The surface this nanobody covers on heat shock protein HslJ, from Pseudoxanthobacter soli, combines exposed strands, the loops beside them and a neighboring helical face. It mixes greasy patches with arginines and open backbone edges. All the structures and binding effects described here are calculated, with none measured.

Target sequence: MAGGGGLDGNWRIVDVDGKPVPKDSGLKITFKDATISGFAGCNTFKGPYMFHGTGAQTVAVGPLRTTRKACAAPVMALETAILRDVGTAHQINRADDGSVVFTNETGKITLRIEQVFD

Starting nanobody: EVQLVESGGGLVQPGGSLRLSCAASGFTISFAALAWFRQAPGKEREGVSGIDAVDGSTYYADSVKGRFTISSDNAKNTVYLQMNSLRPEDTAVYYCAREVGMIFGDLRPEQMAYWGKGTLVTVSS

The two are predicted to dock like this:
Amino acid sequence: MAGGGGLDGNWRIVDVDGKPVPKDSGLKITFKDATISGFAGCNTFKGPYMFHGTGAQTVAVGPLRTTRKACAAPVMALETAILRDVGTAHQINRADDGSVVFTNETGKITLRIEQVFD
Amino acid sequence: EVQLVESGGGLVQPGGSLRLSCAASGFTISFAALAWFRQAPGKEREGVSGIDAVDGSTYYADSVKGRFTISSDNAKNTVYLQMNSLRPEDTAVYYCAREVGMIFGDLRPEQMAYWGKGTLVTVSS
Repeated sequence: MAGGGGLDGNWRIVDVDGKPVPKDSGLKITFKDATISGFAGCNTFKGPYMFHGTGAQTVAVGPLRTTRKACAAPVMALETAILRDVGTAHQINRADDGSVVFTNETGKITLRIEQVFD
Repeated sequence: EVQLVESGGGLVQPGGSLRLSCAASGFTISFAALAWFRQAPGKEREGVSGIDAVDGSTYYADSVKGRFTISSDNAKNTVYLQMNSLRPEDTAVYYCAREVGMIFGDLRPEQMAYWGKGTLVTVSS
């Protein structure tokens, strides 16, 4: 099992493309058994992920499979952004404040997530 | 840097065949899903075929089913589109793209993260 980085668990999405989202949005990511899964606003998604390379937490996210619900256009637009940011993740790193950030291959932070403890 | 480079386009007579290639760099296709799209003059870009190289699943638009075959060569980091029984309506610029979300049986441009620059296919007598 090669999940890596101590990420296993449940995380809420708190920022998408620099825009904060409400804590009660239900937007979430789970890391378990080399699988990244979650809820992107209308649909759930899941796919494989792995860490590779040396140095920082370099990651590859494989194909994401989603459910096929249809929701209002703004919800679908946010979902598209979340799926793109998960699927193009190049690094996943812990930030100074304890949150976790996804960075794409150009170096831009695309998602910020915070751990959820039950 | 992620790049997708298409090749293999050209002029072909109706009923002919072409094989398009999409060479990927900056990521490993064996851990990815890729798709072919096309755009004819004056039309919107439409999905043609897709492959999930992790599990081998494939998808084809109804208009090309039975005539086109998508495949991958993981050692060459390349995806192919074999196009047989070509028709004038297959004339388009063909694009390779990497999928970031797979909806069963739907190829939507907004679900692609990276695009190639395209290769022109012209089917005419």

Numbering runs sequentially along each chain, with no antibody scheme. Mutations are always in the binder, and each mutant is built on and compared with the incumbent, the best design so far.

Problem: What does A32Y/D52I do in CDR1 and CDR2?

Solution: The mutant is predicted to bind far worse, with no reliable pose. Binder A32 only grazes target P63, while D52 rests on that proline and forms a salt bridge with target R65. Lost charge pairing or crowding by tyrosine could be responsible, so the starting design stays.

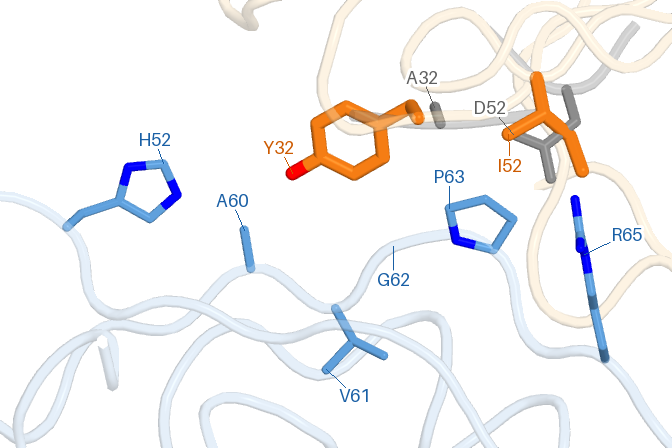
A32Y/D52I near target P63 and R65, with old side chains gray, new ones orange and target residues blue. The close-ups each come from a single predicted structure, whose polar contacts are dashed; the text counts only contacts that most of the models share.

Problem: How does Y114V, at the end of CDR3, fare?

Solution: A weaker binder is expected. The tyrosine lies against target T88 and E105, whereas valine makes no lasting contact, probably for lack of reach. Binder V100 picks up T88, but hydrogen bonds to target V61, T66 and R84 disappear. The tyrosine stays.

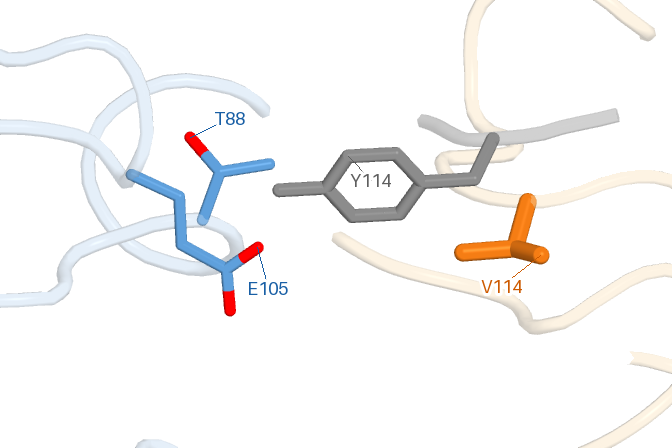
Y114V beside target T88 and E105.

Problem: What comes of F31L in CDR1?

Solution: Predicted binding is much worse, and no dependable pose emerges. Binder F31 spreads across target P48, Y49, M50, A60, V61 and G62. Leucine is also hydrophobic, so this patch seems to need the breadth of a flat ring. F31 is kept.

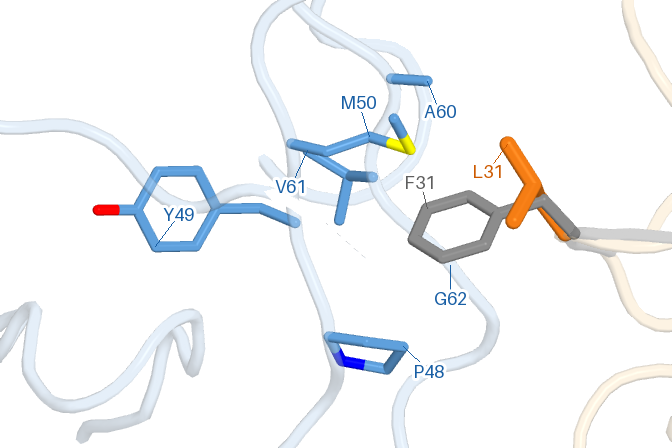
F31L with target P48 to M50 and A60 to G62.

Problem: What happens with D55Q/G101D, in CDR2 and CDR3?

Solution: This mutant is expected to be a far weaker binder. Binder Q55 still touches target R65, but without aspartate's salt bridge. Where glycine scarcely met target L64, D101 hydrogen-bonds to target T66 and leans on L83, while binder M102 loses its backbone bond to T66. Either the missing salt bridge or a charge placed beside leucine could be costly. Neither mutation is kept.

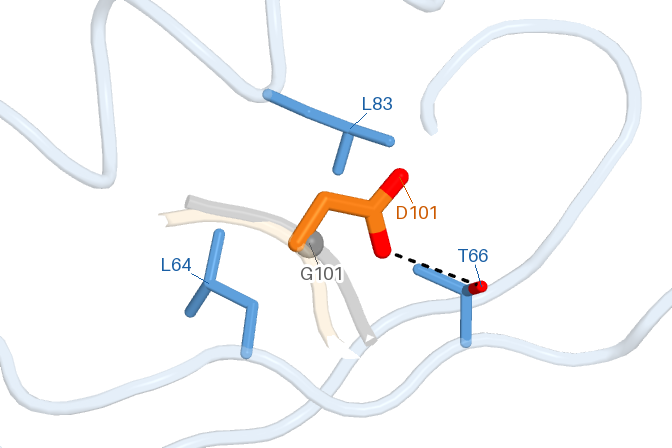
G101D among target L64, T66 and L83.

Problem: Where does A32G/I103V, in CDR1 and CDR3, lead?

Solution: The pair is predicted to bind much worse and cannot be placed confidently. Binder A32 brushes target P63, and I103 lies against target R68. Glycine may loosen CDR1, or valine may offer R68 too little surface. The incumbent stands.

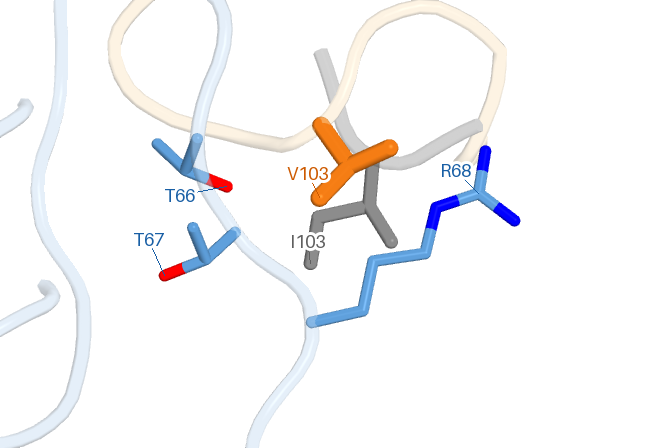
I103V next to target T66, T67 and R68.

Problem: What about F31L/M102V, across the same loops?

Solution: A far weaker binder is expected, without a trustworthy pose. In the incumbent, binder M102 pairs its backbone with target L64 and T66 and rests on R65. Removing F31's ring already had this effect alone, so little can be learned about V102. Both mutations are dropped.

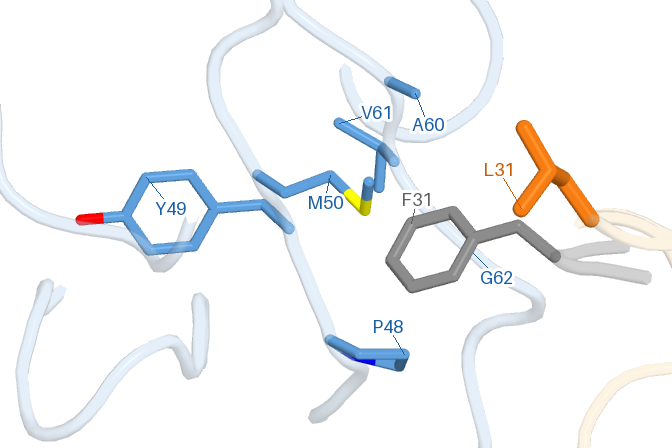
F31L against target P48 to M50 and A60 to G62.

Problem: How does CDR3 respond to I103Q/F104Q?

Solution: It yields a mutant predicted to bind better, the new incumbent. Binder Q103 still lies against target R68, and position 104 keeps its backbone hydrogen bond to that arginine. The ring's contact with target R65 goes, and binder S57 now hydrogen-bonds to R65. Polar amides may suit this charged edge better than greasy groups, though the credit cannot be divided between them.

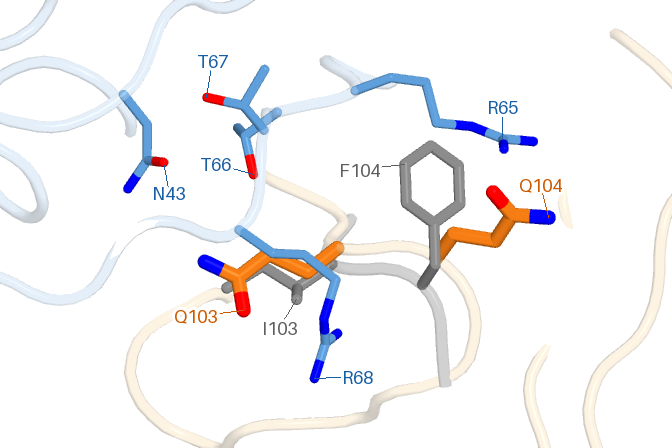
I103Q/F104Q with target N43 and R65 to R68.

Problem: What is the effect of Q111E/M112F, later in CDR3?

Solution: The prediction is much worse binding. Binder position 111 has no lasting target contact before or after. M112's backbone hydrogen-bonds to target R84, which F112 hardly reaches, and binder S57 and M102 both let go of target R65. The loop may have shifted, and the pair is discarded.

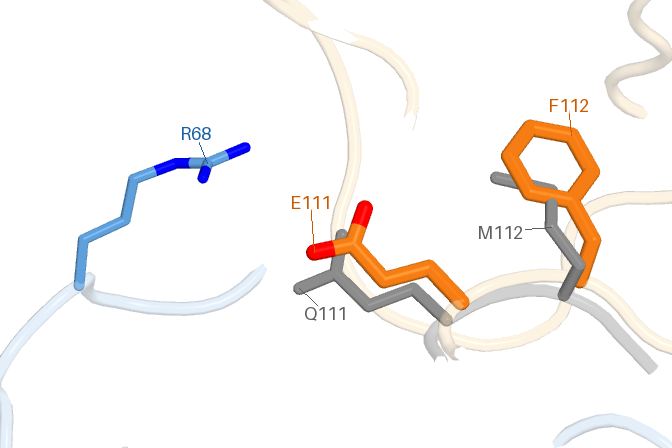
Q111E/M112F with target R68.

Problem: What does G26T do at the start of CDR1?

Solution: Binding is predicted to stay about the same. Glycine has no steady partner, and threonine only skims target E105. Elsewhere, gains and losses may cancel: binder V100 gains a backbone bond to target L64, for instance, while binder V2 leaves E105. The incumbent remains.

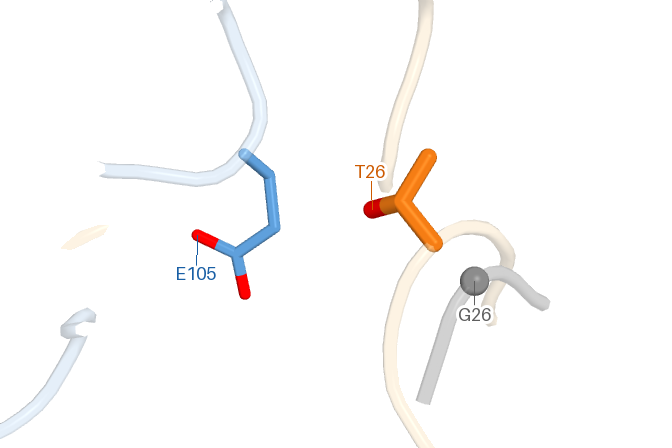
G26T near target E105.

Problem: How does V54A/Y114A, in CDR2 and CDR3, turn out?

Solution: It is expected to be a much weaker binder, with no convincing pose. Binder V54 covers target P63 and Y114 covers target T88, and alanine trims both. That fits the earlier cost of shrinking Y114, although V54A's share is unknown. Neither is adopted.

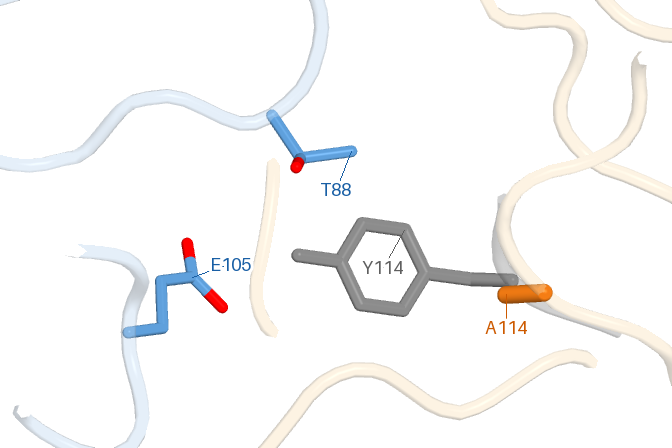
Y114A beside target T88 and E105.

Problem: What follows from D55F in CDR2?

Solution: The mutant is predicted to bind far worse and finds no reliable pose. Binder D55 forms a salt bridge with target R65, which phenylalanine cannot do. Together with the earlier mutant containing D55Q, this suggests that the negative charge matters. D55 stays.

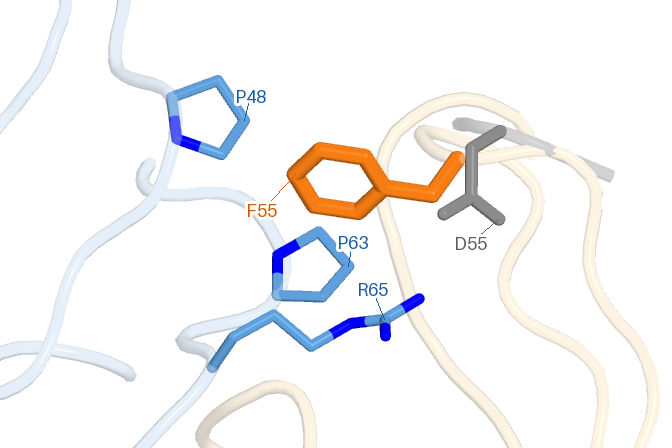
D55F, laid onto the earlier design's pose, with target P48, P63 and R65.

Problem: What does the incumbent make of F31L/D106Q, in CDR1 and CDR3?

Solution: A much weaker binder is expected, and its pose is uncertain. Binder D106 has only a glancing contact with target R68, whereas F31 covers a broad patch. F31L is the likelier cause given its solo result, leaving D106Q unresolved. Both are set aside.

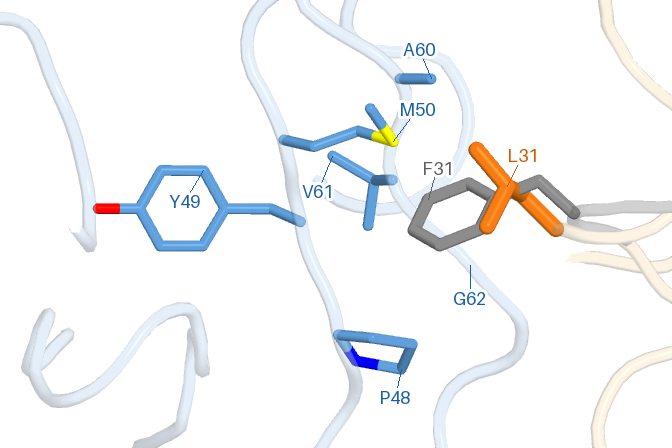
F31L facing target P48 to M50 and A60 to G62.

Problem: What does G101V bring to CDR3?

Solution: This mutant is predicted to bind better and becomes the incumbent. Glycine barely meets target L64, but valine settles against L83 on the target's helix. Binder V100 gains a backbone bond to L64, although M102 loses its bond to target T66 and D52 leaves target P63. Aspartate also reached L83, but an uncharged, hydrophobic group is plausibly the better partner for leucine.

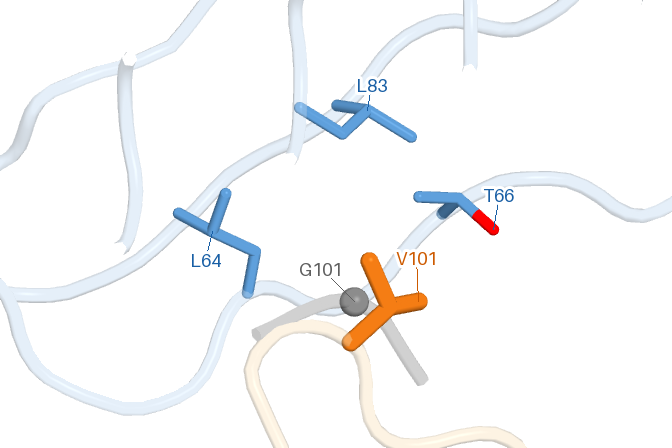
G101V among target L64, T66 and L83.

Problem: How does M112F behave alone in CDR3?

Solution: It is expected to be a far weaker binder, so M112 stays. The backbone hydrogen bond to target R84 again fades to a faint touch, this time without Q111E. Since that bond uses the binder's main chain, the bulky ring probably acts indirectly, by changing how the loop sits.

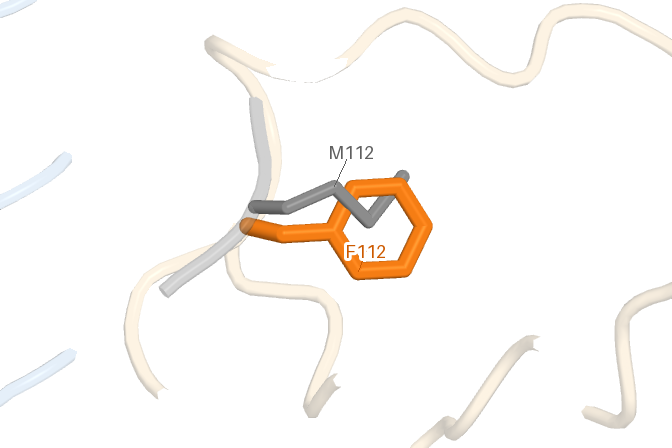
M112F, with no target residue close enough to be drawn.

Problem: What results from M102T in CDR3?

Solution: Better binding is predicted, and the mutant takes over as incumbent. Threonine keeps the backbone pairing with target L64 but gives up methionine's packing on target P63 and R65. The contacts do not explain the gain.

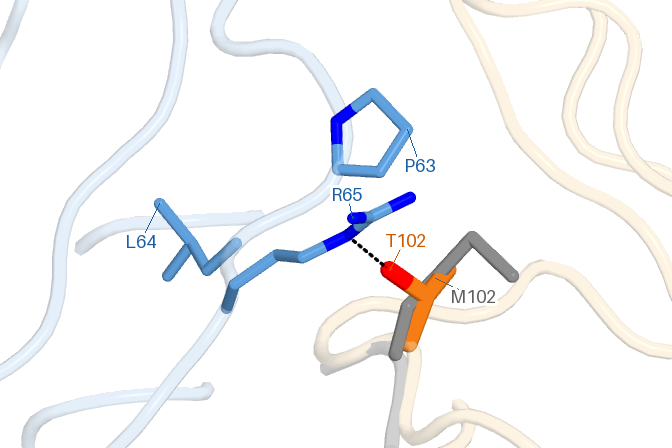
M102T beside target P63, L64 and R65.

The best design overall carries G101V/M102T/I103Q/F104Q. It has a confidently modelled interface and is predicted to bind far better than the start.

Final nanobody: EVQLVESGGGLVQPGGSLRLSCAASGFTISFAALAWFRQAPGKEREGVSGIDAVDGSTYYADSVKGRFTISSDNAKNTVYLQMNSLRPEDTAVYYCAREVVTQQGDLRPEQMAYWGKGTLVTVSS

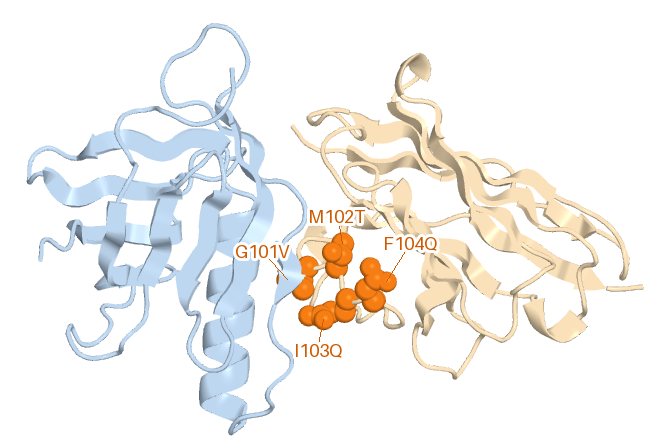
The final complex, with the target pale blue, the binder pale orange and side chains that differ from the start as orange spheres.

For this target, the predictions favor a broad aromatic at binder position 31, over target P48 to M50 and A60 to G62, and tyrosine at 114, against target T88 and E105. Target R65 is met by binder aspartates 52 and 55, with the clearer evidence for 55. Binder A33 and V54 cover target P63, and binder R98 bonds to the backbone of target V61 and G87, though none of these was tested alone.

In CDR3, the predictions favor backbone pairing with target L64 through binder positions 100 and 102, a small hydrophobic side chain at 101 for target L83, and threonine at 102. They also favor the glutamine pair at 103 and 104, with Q103 hydrogen-bonding to target T66 and R68 in the final model. They argue against shrinking binder F31 or Y114, replacing the acid at 55, or putting phenylalanine at 112.